Mutating a minibinder against a carrier domain-containing protein

The target is a carrier domain-containing protein from a Planctomycetota bacterium.

Target sequence: MSQAIPDVVYAALAAQLGIPAADLVRRQDDGLDRLGLDSHGLMRVLLDVERALGLPSLDLDDAALESPATLVAGVAAVARGP

Starting binder sequence: MSIEEIEEALRERFKNNPDMLDVAERLLRIVKRRGITSPEDIRKFFLKRMPELSREFRIILRKVD

A model of the two together, with the target as the first chain:
């Protein structure tokens, strides 16, 4: 595993939404639903992120699932700890 | 109904929709890791993550009860 967590998350979001990753970074505080991501797409993003990082299914709380920025932070927090 | 029976029901329901099956199995892995065993608690977890599945869970739960 060699990719940084933000890079992996934005790439997965871009793939599902058809929005360039740079645009998603600029809109990182927009709600995922407002960006056009439905619940199925969000679960696909999480699967893609988990596979790219070599992680088991990440158990993120609802607050982490709100925006690109919160998703990056949530993945980082769960991947680091314990 | 056991989590294995719920998994079998979801697999049958989505057998022709592998993307939805992948999602359902991911959520089941989390349910198993959390130790959630009650069908009602499993349903609540799924609908919290995927409210679009409410019809599917109504069908599945009707099958068991």
């Amino acid at each position: 595993m060699s990719q940084a967590i933000p890079d992996v998350v934005y790439a997965a979001l871009a793939a599902q939404l058809g929005i360039p990753a740079a645009d998603l970074v600029r809109r990182q505080d927009d709600g995922l639903d407002r960006l056009g991501l439905d619940s199925h797409g969000l679960m696909r993003v999480l699967l893609d992120v988990e596979r790219a990082l070599g992680l088991p299914s990440l158990d993120l709380d609802d607050a982490a699932l709100e925006s690109p920025a919160t998703l990056v932070a949530g993945v980082a927090a769960v991947a680091r700890g314990p | 109904m056991s989590i294995e029976e719920i998994e079998e029901a979801l697999r049958e329901r989505f057998k022709n929709n592998p993307d939805m099956l992948d999602v359902a199995e991911r959520l089941l892995r989390i349910v198993k890791r959390r130790g959630i065993t009650s069908p009602e608690d499993i349903r609540k977890f799924f609908l919290k993550r995927m409210p679009e599945l409410s019809r599917e869970f109504r069908i599945i739960l009707r099958k068991v009860d």

All structures and changes in binding described here are computed predictions, not experimental observations.

The first trial is K48Q, and what it produces is essentially unaltered predicted binding. K48, in the binder's third helix, lies against target D62 and forms a salt bridge with it. Glutamine keeps a hydrogen bond to D62, while binder D19 and D22 gain salt bridges to target R44 and R51. The charge at position 48 seems dispensable, at least with these compensations. The starting design remains the running best.

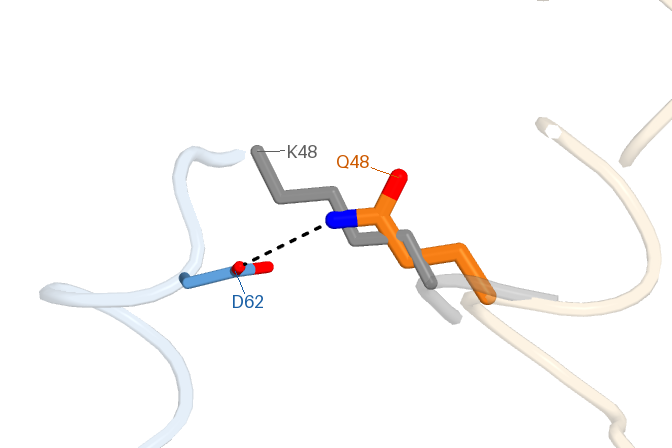
K48Q beside target D62, with the old side chain in gray, the new one in orange and target residues in blue. These views use one predicted model apiece and draw its polar contacts as dashes; only those that persist from model to model count as bonds in the text.

Next comes R26F, which the model marks as strongly affinity-enhancing. In the binder's second helix, R26 rests on target L46 and L47, pairs with E50 and hydrogen-bonds to the L58 backbone. Phenylalanine gives up those polar bonds and lies against L46, L47 and E50. Binder R29, I30 and R33 lose contacts with target S57, while D19 and D22 gain salt bridges to target R44 and R51. The leucine patch probably prefers a well-fitting nonpolar group to a charged one. R26F is carried forward into the running best.

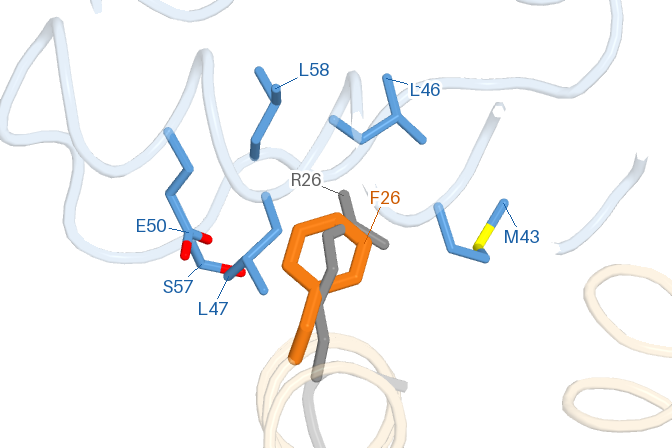
R26F with target L46, L47, E50 and L58.

Should M50L be adopted, the target is expected to be held about equally tightly. Binder M50 sits in a loop and touches target S39, H40 and M43. Leucine, also nonpolar and similar in size, reaches the same residues, which plausibly explains the tie. Methionine stays.

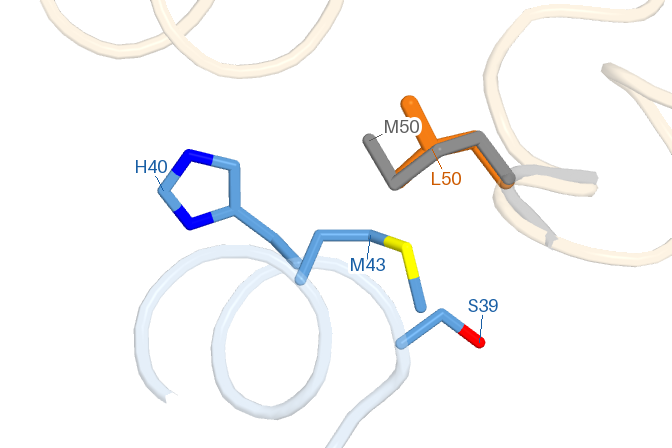
M50L with target S39, H40 and M43.

What F26L produces is much the same predicted binding as the running best. Leucine still covers target L46 and L47, though it loses the ring's contact with E50. This suggests that covering the leucines matters more than being aromatic. The running best keeps F26.

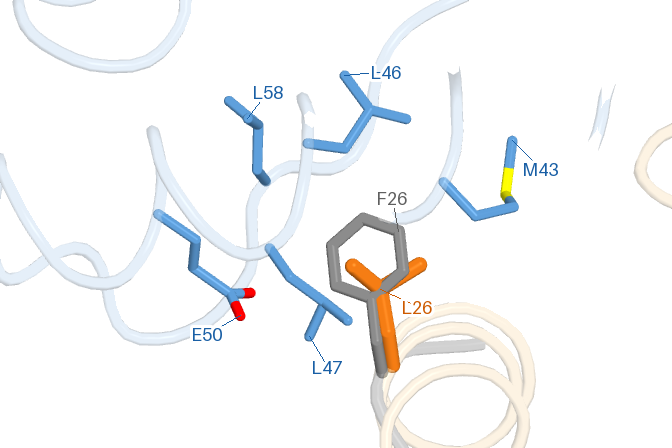
F26L with target L46, L47 and E50.

The prediction for I30V is affinity-neutral. Both side chains lie against target D59 from the binder's second helix, although binder M50 loses touch with target S39. Valine is isoleucine shortened by one carbon, and that carbon appears to add little. I30 is retained.

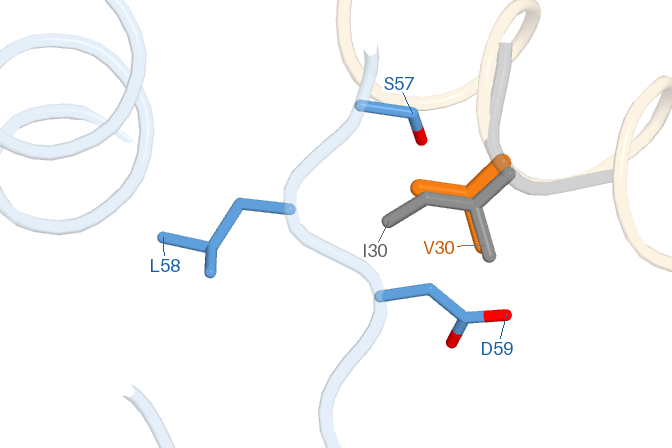
I30V with target S57, L58 and D59.

With M1S, the model expects the target to be held more tightly. Neither methionine nor serine makes a lasting contact with the target from the binder's N-terminus, and the only change at the interface is that binder M50 leaves target S39. The contacts do not explain the gain. M1S joins R26F in the running best.

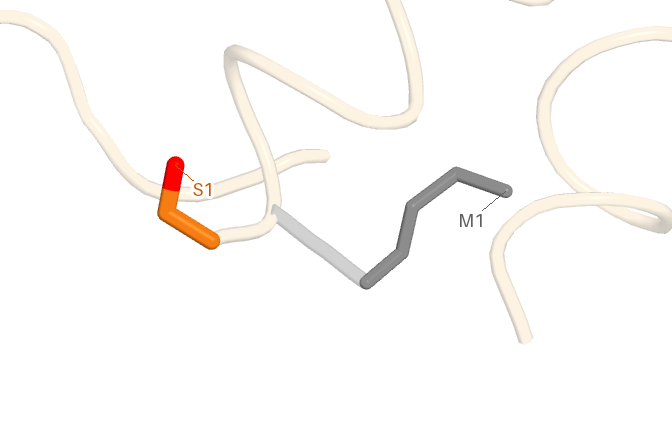
M1S, with the old binder overlaid on the new pose and no target residue near enough to draw.

What E52D produces is weaker predicted binding. E52, in a binder loop, only grazes target S39 and H40. The shorter aspartate gains a hydrogen bond to S39 but puts its negative charge near target D38. Repulsion probably outweighs both that bond and a new one from binder R34 to the target's L60 backbone. The mutation is dropped.

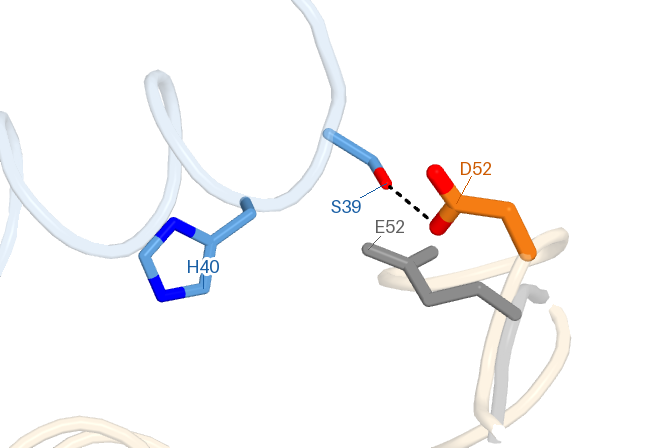
E52D with target S39 and H40.

I30H is predicted to be strongly affinity-reducing. Histidine keeps isoleucine's contact with target D59 and adds a hydrogen bond to the L58 backbone. Elsewhere, binder R34 gains a salt bridge to target D61, while binder R49 comes away from target L65. Since valine is tolerated here, a bulkier polar ring may fit poorly against this target loop, whatever bonds it adds. I30 stays.

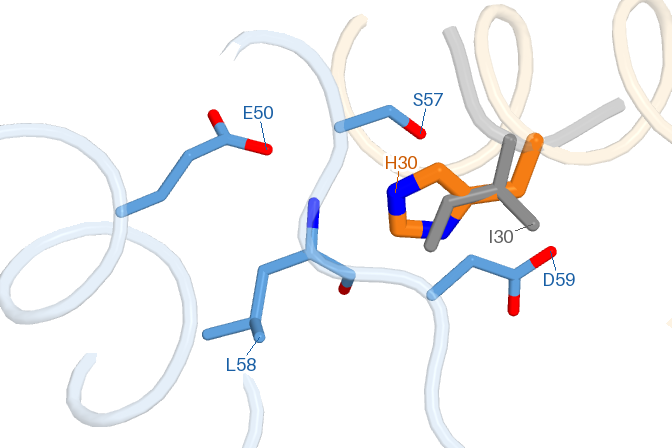
I30H with target S57, L58 and D59.

Should R33N be adopted, the target is predicted to be held about as tightly as before. R33, late in the binder's second helix, merely brushes target P56 and S57. Asparagine forms a hydrogen bond to S57, but such a peripheral bond may be worth little more than the bonds to water it replaces. The running best is unchanged.

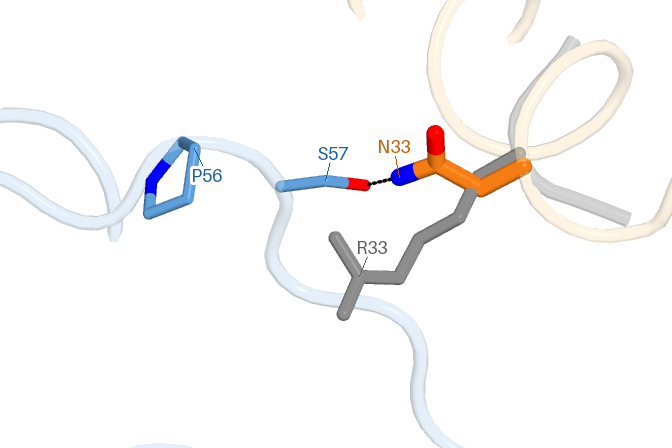
R33N with target P56 and S57.

What L27R produces in the model is far weaker binding. L27, in the binder's second helix, presses against target M43, whereas arginine hardly reaches it. Binder R49 also loses its hydrogen bond to the target's L60 backbone, and binder M50 leaves target H40. A charged side chain is probably a poor partner for the nonpolar methionine, and a new salt bridge from binder R33 to target D59 does not rescue the design. L27 is kept.

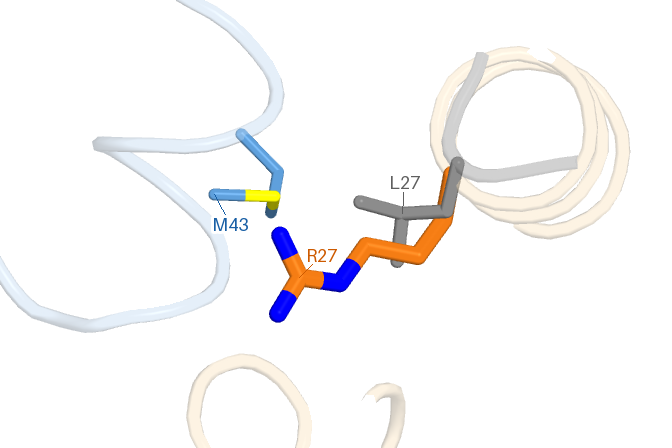
L27R with target M43.

L27G is computed to be strongly affinity-reducing. With no side chain, glycine all but loses leucine's contact with target M43, and it may also destabilize the helix. Binder F26 now touches M43, evidently without making up the loss. Arginine and glycine both give up the leucine's nonpolar packing, which is the simplest explanation for both results. The running best again keeps L27.

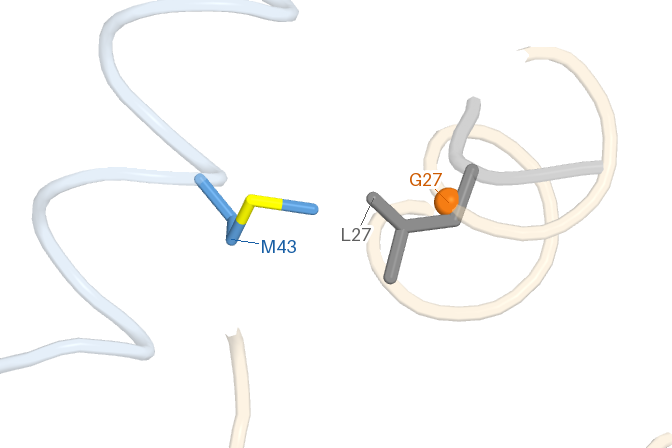
L27G with target M43.

Under R33K, the predicted hold on the target stays about the same. Arginine skims target P56 and S57, and lysine skims S57 and D59. Elsewhere, binder R34 gains a hydrogen bond to the target's L60 backbone, and binder D22 loses its salt bridge to target R44. Together with R33N, this suggests that position 33 contributes little. R33 remains.

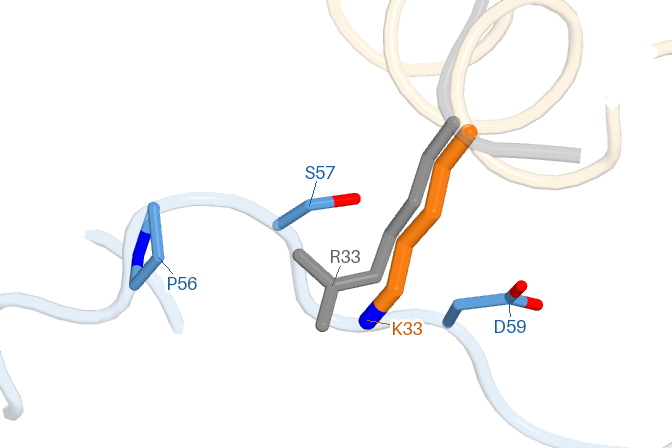
R33K with target P56, S57 and D59.

What F26I produces is far weaker predicted binding. Isoleucine touches target L46 and L47 and loses E50, just as leucine does without penalty, so those contacts cannot explain the drop. Shape may be the reason: isoleucine branches at the beta carbon, next to the backbone, and could sit awkwardly in the helix or on the patch. Binder R34 also loses its packing against target D59, while binder R33 gains a salt bridge there. F26 is retained.

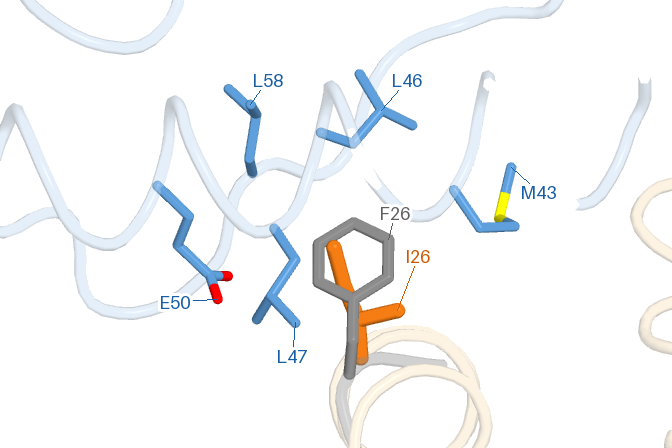
F26I with target L46, L47 and E50.

The model marks R29L as strongly affinity-reducing. In the running best, R29 reaches from the second helix to form a salt bridge with target E50, the partner that R26 had in the starting design. Leucine makes no lasting contact with the target, and binder R34 again stops packing against target D59. Leaving E50 without its positive partner is the likely cost. R29 stays.

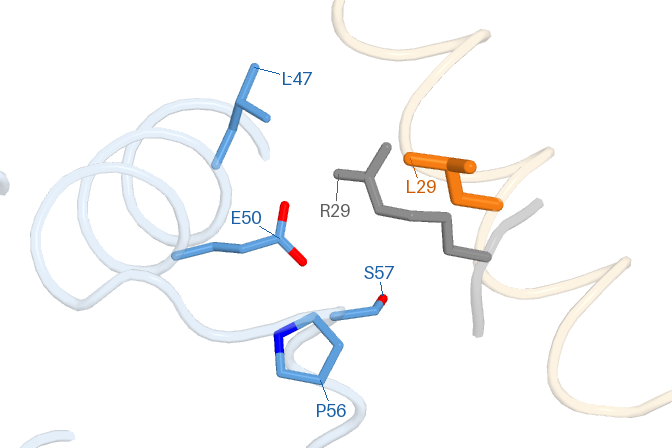
R29L with target L47, E50, P56 and S57.

Should M50H be adopted, the target is expected to be held about equally tightly. Methionine lies against target H40 and M43. Histidine gives up M43 but both touches and hydrogen-bonds to H40, which binder M20 and V23 now also contact. The gains and the loss appear to balance, and the mutation is not carried forward.

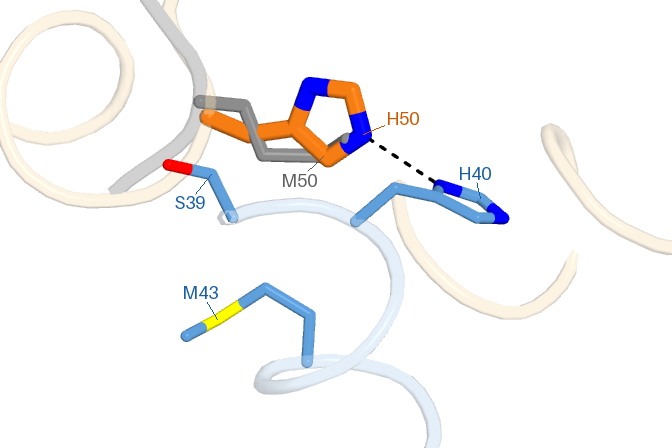
M50H with target S39, H40 and M43.

What D22M produces is essentially unaltered predicted binding. D22, in the binder's second helix, forms salt bridges with target R44 and R51 and touches L47. Methionine keeps only the L47 contact. Either these salt bridges are worth little, or a nonpolar side chain against L47 makes up for them; this trial cannot tell which. D22 is kept.

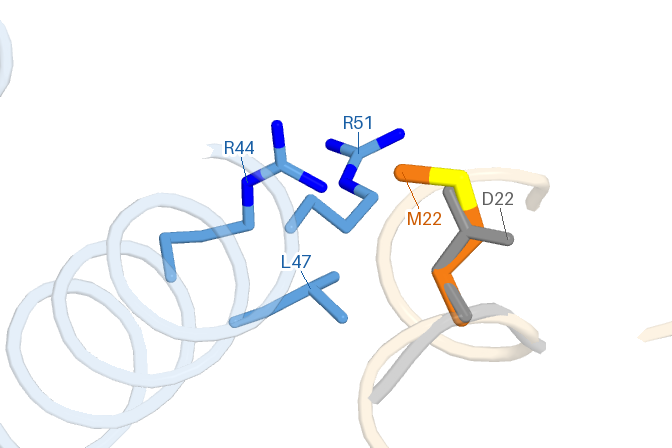
D22M with target R44, L47 and R51.

The best design overall is M1S+R26F. It is predicted to bind far better than the starting design, and its interface is modelled with confidence.

Final binder sequence: SSIEEIEEALRERFKNNPDMLDVAEFLLRIVKRRGITSPEDIRKFFLKRMPELSREFRIILRKVD

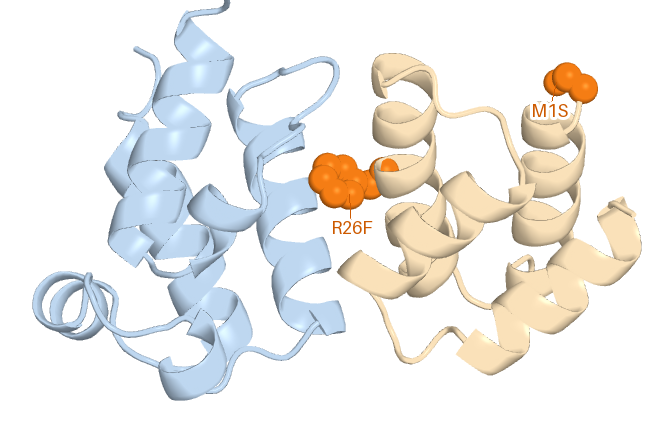
The final complex, with the target in pale blue, the binder in pale orange and the side chains of M1S+R26F as orange spheres.

For this target, the predictions favor a binder helix that covers M43, L46 and L47 with well-shaped nonpolar side chains. Binder position 26 does best with phenylalanine or leucine, and position 27 with leucine against target M43. Beside that patch, they favor arginine at binder position 29 to pair with target E50, and a compact isoleucine or valine at position 30 against target D59. Serine at position 1 is favored for reasons the contacts do not reveal.

Binder positions 22, 33, 48 and 50 tolerate the substitutions tried. Binder D19, V23, R34 and R49 also contact the target, but their importance is untested. The predictions argue against arginine or isoleucine at binder position 26, arginine or glycine at 27, leucine at 29, histidine at 30, and an aspartate at 52 that brings negative charge close to target D38.